User: The target is ferredoxin: MQKVIHERDKCIGCGACAAVCPDFFEMGDDGKSVLKGGKKVGKDFELTVKDAGCCKDAENACPVQIIHVK

The starting minibinder is: SYSLEEIYERLERVLEKLRGNERLRKLARYGISLVASYMEYGEEMNKRAVLIALRFMRRRLRELADEDYEEAVREFREALDEFERIVRRNQ

Backbone model:
Amino acid sequence: MQKVIHERDKCIGCGACAAVCPDFFEMGDDGKSVLKGGKKVGKDFELTVKDAGCCKDAENACPVQIIHVK
Amino acid sequence: SYSLEEIYERLERVLEKLRGNERLRKLARYGISLVASYMEYGEEMNKRAVLIALRFMRRRLRELADEDYEEAVREFREALDEFERIVRRNQ
Repeated sequence: MQKVIHERDKCIGCGACAAVCPDFFEMGDDGKSVLKGGKKVGKDFELTVKDAGCCKDAENACPVQIIHVK
Repeated sequence: SYSLEEIYERLERVLEKLRGNERLRKLARYGISLVASYMEYGEEMNKRAVLIALRFMRRRLRELADEDYEEAVREFREALDEFERIVRRNQ
């Protein structure tokens, strides 16, 4: 199992993750990205999946480095 | 050589020219968001990550290329190329 962590409160709204990894990320109405299916854990959102797919690409493309794949 | 403001304005014009092709418009909006973010937060944005995002956007643009929007697609690609030049120059 892999865990995707999204520090959404730190997102600047650049759209990179949604462009690179639309299967897991989309842009929300407040201009910040949303981790599809993520559960709120503290200030962050987390998703546990068998295969994180393109989330590693999103991690590498996030210019403020607030996406983590473990 | 263009300024970030000129690139932003070019992308807004590209977005208008893409009326009728929602997939290309969605990609253009991501491009606009990335440039706008760089204008506001460039000092905080990781250069390598921005270049990675641009590489994916250019690849996606090639995949979505549509002959009915050939001029807009060319202008979009050119704007992304100019933005990349600025990013590489700044760091």

Every structure and binding outcome here is predicted, and none is measured. Is Y30V with Y41Q beneficial, detrimental or neutral?

Model: Strongly detrimental, by prediction. In the starting design, our template, helix 2 rests Y30 on the target's A18 and A19, and Y41 on its I12. The variant has no reliable bound structure. Losing both rings may remove too much nonpolar surface, though neither mutation is tested alone.

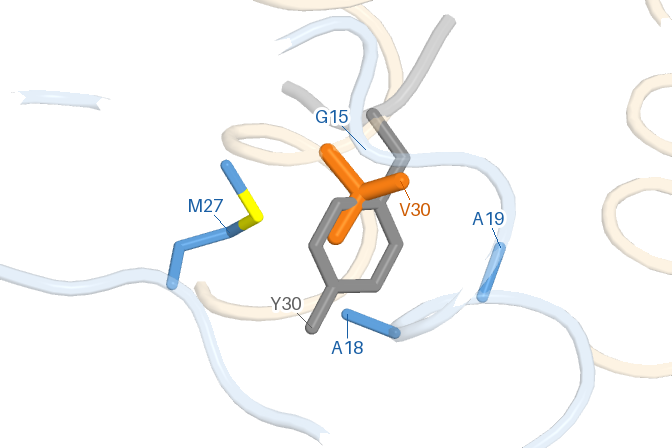
Y30V near the target's A18 and A19, with the old side chain gray, the new one orange and target residues blue. These views use one predicted model apiece and draw its polar contacts as dashes; the text goes by what most predictions agree on, which may be fewer bonds.

User: Is S33P with A53D worth pursuing?

Model: No, it is predicted to bind far worse, with no dependable pose. S33 only grazes the target's G13 and C14, and A53 its A16, V20 and A61. Proline could distort helix 2, while aspartate brings a charge to a nonpolar patch.

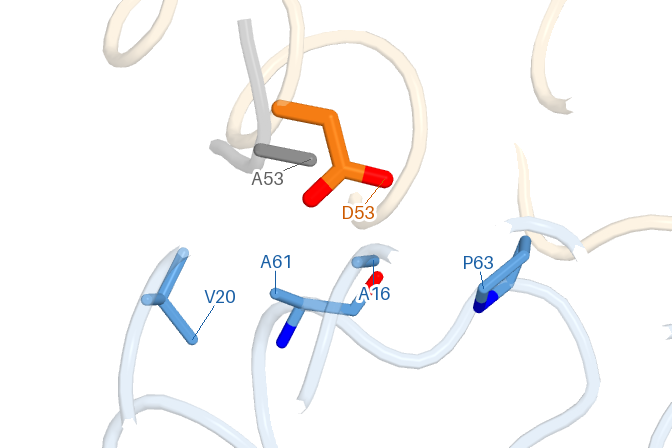
A53D beside the target's A16, V20 and A61.

User: What's the binding outcome of S37I with Y41V?

Model: A large predicted reduction. The template's S37 sits against the target's C14 and Y41 against its I12, but the variant cannot be placed confidently. Isoleucine may crowd that loop, or valine may be too short to reach it.

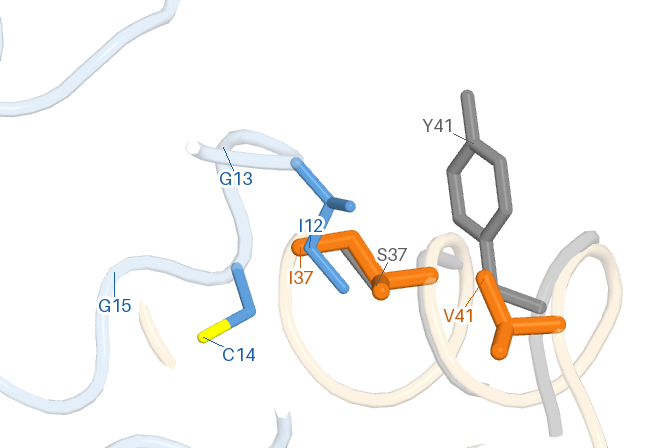
S37I and Y41V laid onto the template's pose, near the target's I12 and C14.

User: If I introduce L34D and A53L, what happens to binding?

Model: Predicted binding drops sharply, and the pose becomes uncertain. L34 lies against the target's C14, and their backbones share a hydrogen bond. Aspartate would probably bury a charge there, while leucine may overfill the space around binder position 53.

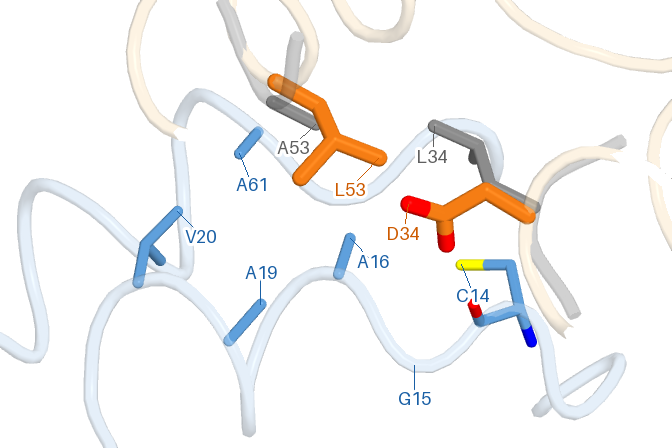
L34D and A53L facing the target's C14, A16, V20 and A61.

User: How would you label N46Y?

Model: Highly detrimental in the prediction. N46, in a binder loop, touches the target's P63 and makes a backbone hydrogen bond to it. With tyrosine, no convincing complex emerges. Although that bond needs no particular side chain, the loop shape supporting it may depend on a compact asparagine.

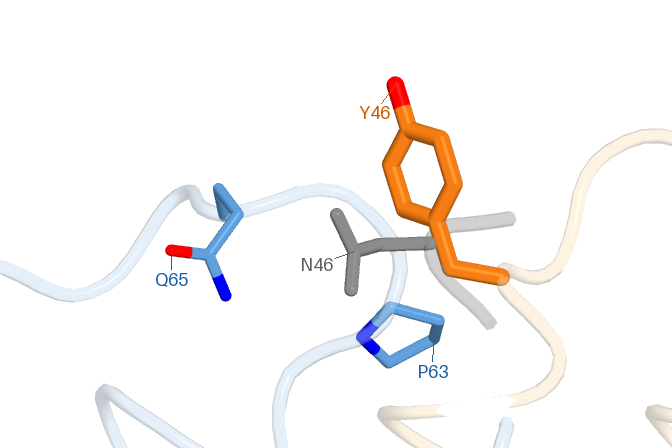
N46Y next to the target's P63 and Q65.

User: Does S33I with Y41F merit a follow-up?

Model: No, expected binding is much weaker. The binder's I33 now presses on the target's C14, which serine only brushed, and F41 keeps the contact with its I12. These contacts don't explain the decline.

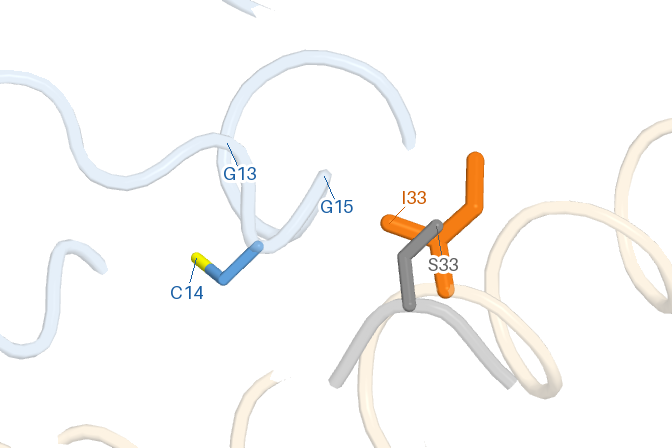
S33I alongside the target's G13, C14 and G15.

User: What comes of S37D with E44D?

Model: A steep fall in predicted binding, with no trustworthy pose. Aspartate replaces the neutral serine touching the target's C14, where a charge may be poorly solvated. E44 only skims the target's P63 and V64, but shortening it could also contribute.

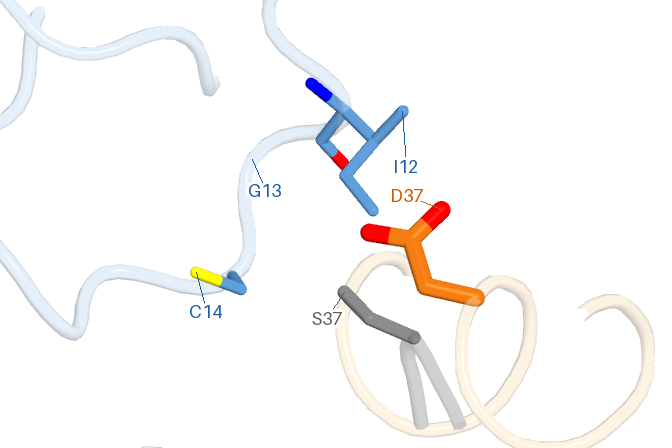
S37D by the target's I12, G13 and C14.

User: What happens to binding with A53M?

Model: It decreases in the model. Methionine reaches the target's A16 and A19, and the binder's S33 gains hydrogen bonds to the backbone of G13 and C14. However, L34 loses both its packing and its hydrogen bond with C14, and F56 leaves the target's D57. The longer side chain seems to push the binder out of its seat.

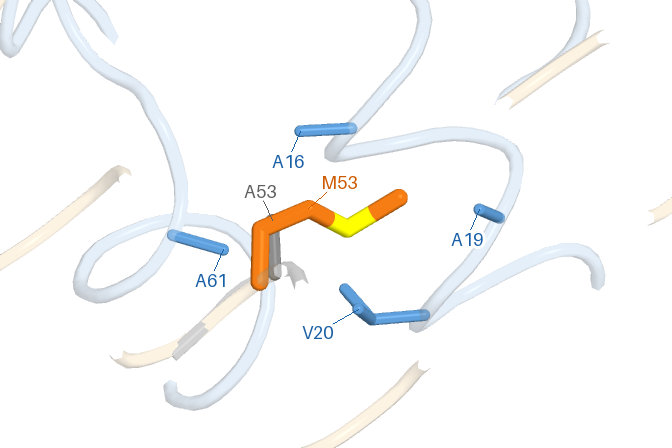
A53M among the target's A16, A19, V20 and A61.

User: Which label fits S33F with L34W?

Model: Severely detrimental, as computed. The binder's S33 and L34 both face the target's C14, and with two large rings there the binding mode is unresolved. Crowding is plausible, from either or both.

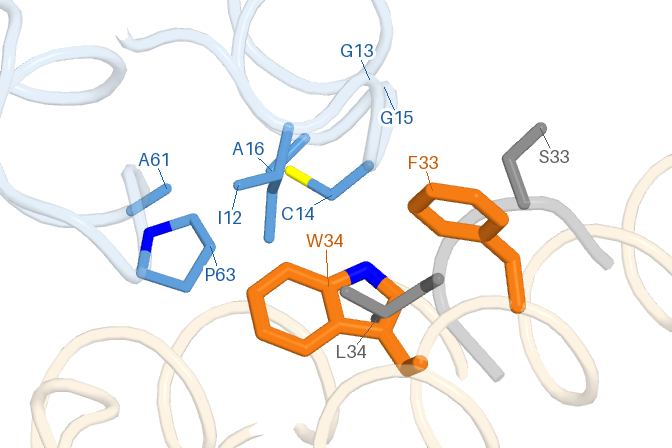
S33F and L34W around the target's G13, C14 and A16.

User: Is Y30N with F56L worth taking further?

Model: Yes, it is predicted to bind better and becomes the template. N30 keeps the contact with the target's A19 but gives up A18, while L56 covers its V20 and D57 as phenylalanine did. The binder's L27 now meets A19 and its R59 forms a salt bridge with D57, though A49 eases off the target's P63. Smaller side chains may let the helices settle better, but the credit belongs to the pair.

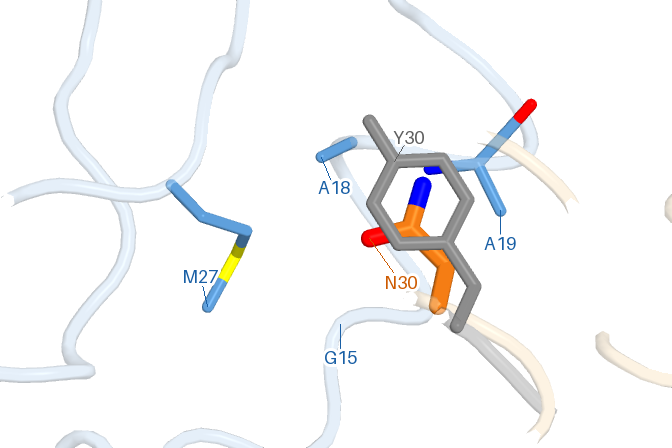
Y30N near the target's A18 and A19.

User: What's the outcome of L34F?

Model: A predicted improvement, and the next template. F34 preserves the packing and backbone hydrogen bond with the target's C14 and extends to its A16, which the binder's M57 now also touches. The ring apparently fills nonpolar space that leucine left open, outweighing lost packing of M45 on the target's I12 and N46 on its P63.

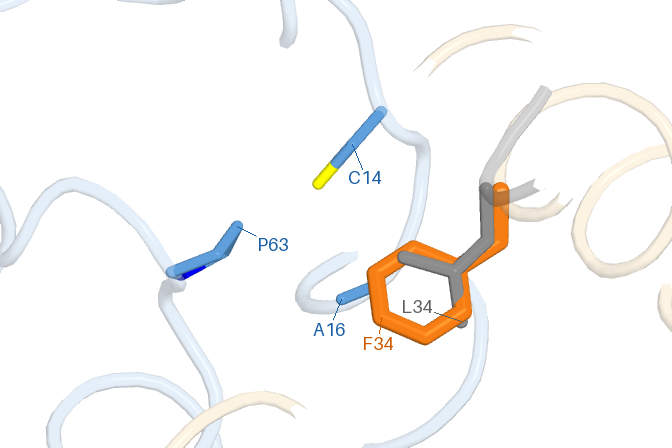
L34F with the target's C14, A16 and P63.

User: Suppose I add A49K and I52N. How does binding respond?

Model: Computed binding increases, so both mutations join the template. A49 had little contact, whereas K49 lies along the target's N60, C62 and Q65 and hydrogen bonds to its E59 backbone. N52 trades isoleucine's packing on the target's N60 and A61 for a hydrogen bond to the N60 backbone, and F34 gains contact with its P63. Exposed backbone at this helix end likely suits polar partners, though the two contributions can't be separated.

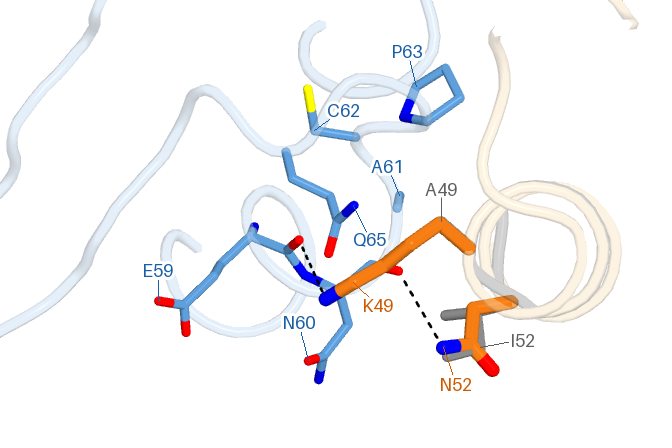
A49K and I52N along the target's E59, N60, C62 and Q65.

User: Is S33P with A53G beneficial, detrimental or neutral?

Model: Detrimental, according to the model. P33 gains contact with the target's C14, but G53 loses alanine's hold on its A61. Despite new packing elsewhere, the binder's F34 slips from the target's P63 and M57 from its A16, and the binder's K26 nears the like-charged target K36. Both new residues also tend to destabilize helices.

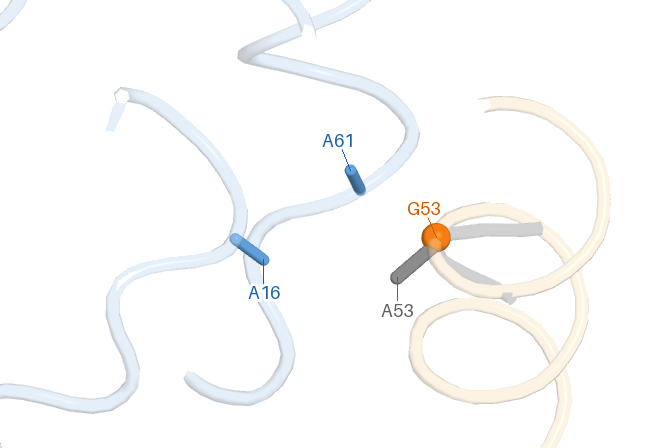
A53G opposite the target's A16 and A61.

User: Should F34Y with M45W be pursued?

Model: No, predicted binding is far poorer, without a credible pose. F34 nestles among the target's C14, A16 and P63, where an added hydroxyl may lack room or a partner. Tryptophan could equally disrupt M45's fit against P63.

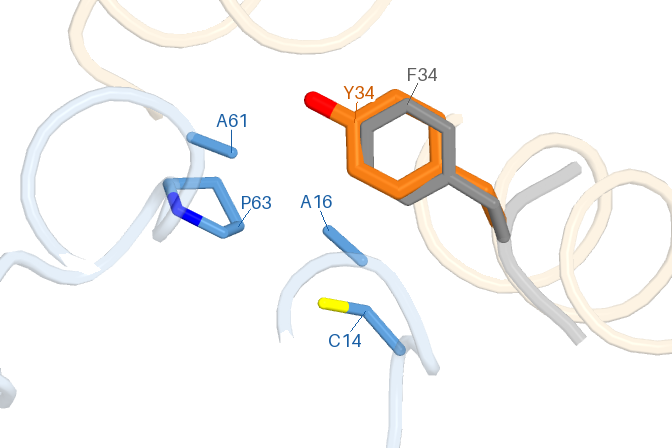
F34Y amid the target's C14, A16 and P63.

User: What results from S37I with V50Y?

Model: A major predicted reduction, with no settled placement. S37 touches the target's C14, while V50 hardly reaches its P63. S37I has now appeared in two much weaker variants, suggesting little room there, although tyrosine's bulk could matter too.

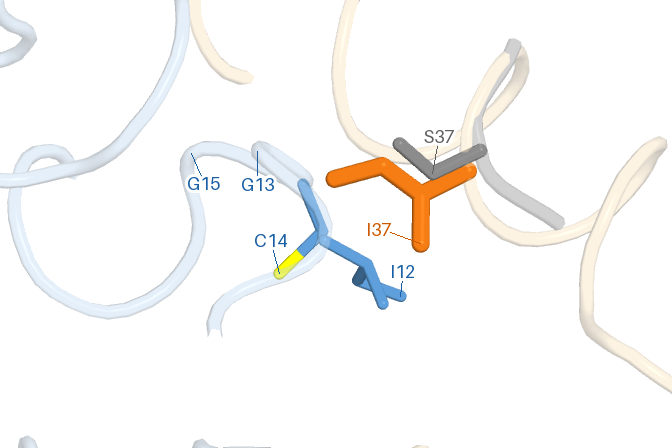
S37I laid onto the template's pose, beside the target's G13 and C14.

User: And if I introduce K49R and L56Y?

Model: Binding is expected to decrease greatly. R49 keeps lysine's contacts, including the hydrogen bond to the target's E59 backbone. Y56 still touches its V20 and D57, and adds N60 and A61. Nothing in those contacts accounts for the loss.

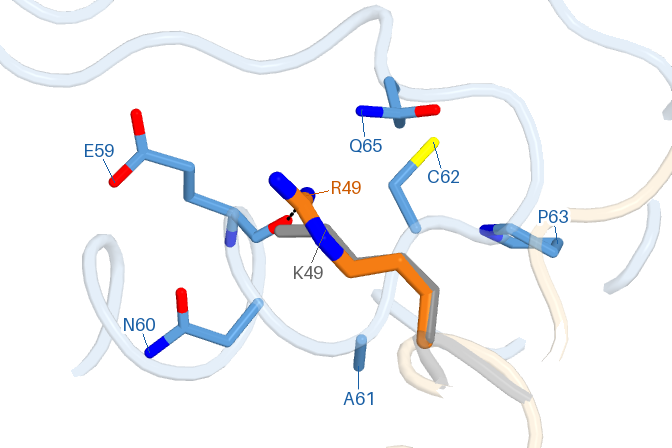
K49R against the target's E59, N60, C62 and Q65.

User: Which design is best overall, and what does this target want?

Model: The best carries Y30N, L34F, A49K, I52N and F56L. It has a confidently modelled interface and is predicted to bind far better than the start: SYSLEEIYERLERVLEKLRGNERLRKLARNGISFVASYMEYGEEMNKRKVLNALRLMRRRLRELADEDYEEAVREFREALDEFERIVRRNQ

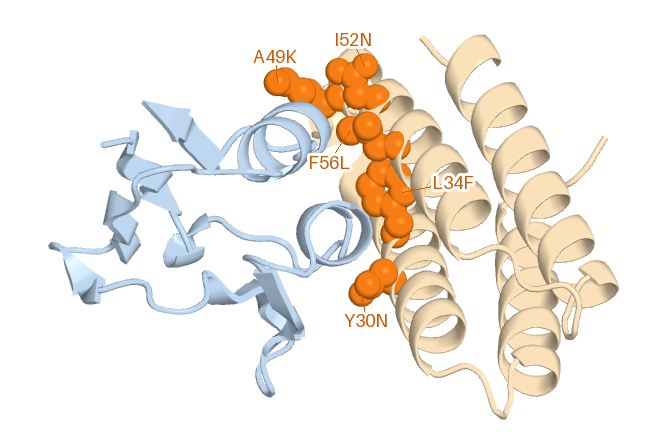
The final complex, with the target pale blue, the binder pale orange and the changed side chains as orange spheres.

The predictions favor a snug nonpolar center. Phenylalanine at binder position 34 covers the target's C14, A16 and P63, alanine at 53 fits against its A61, and L27 and M57 meet its A19. Asparagine at 30 with leucine at 56 is preferred to the original aromatic pair. At the edge, lysine at 49 and asparagine at 52 together supply hydrogen bonds to the backbone of the target's E59 and N60.

The predictions also favor retaining the binder's small S33 and S37 by the target's C14, Y41 on its I12, and M45 and N46 by its P63, though most of that evidence comes from paired mutations. The clearest things to avoid are tyrosine at 46 and methionine at 53. Charge in the center, proline or glycine in the helices, and rings larger than phenylalanine at 34 also accompany weaker predicted binding.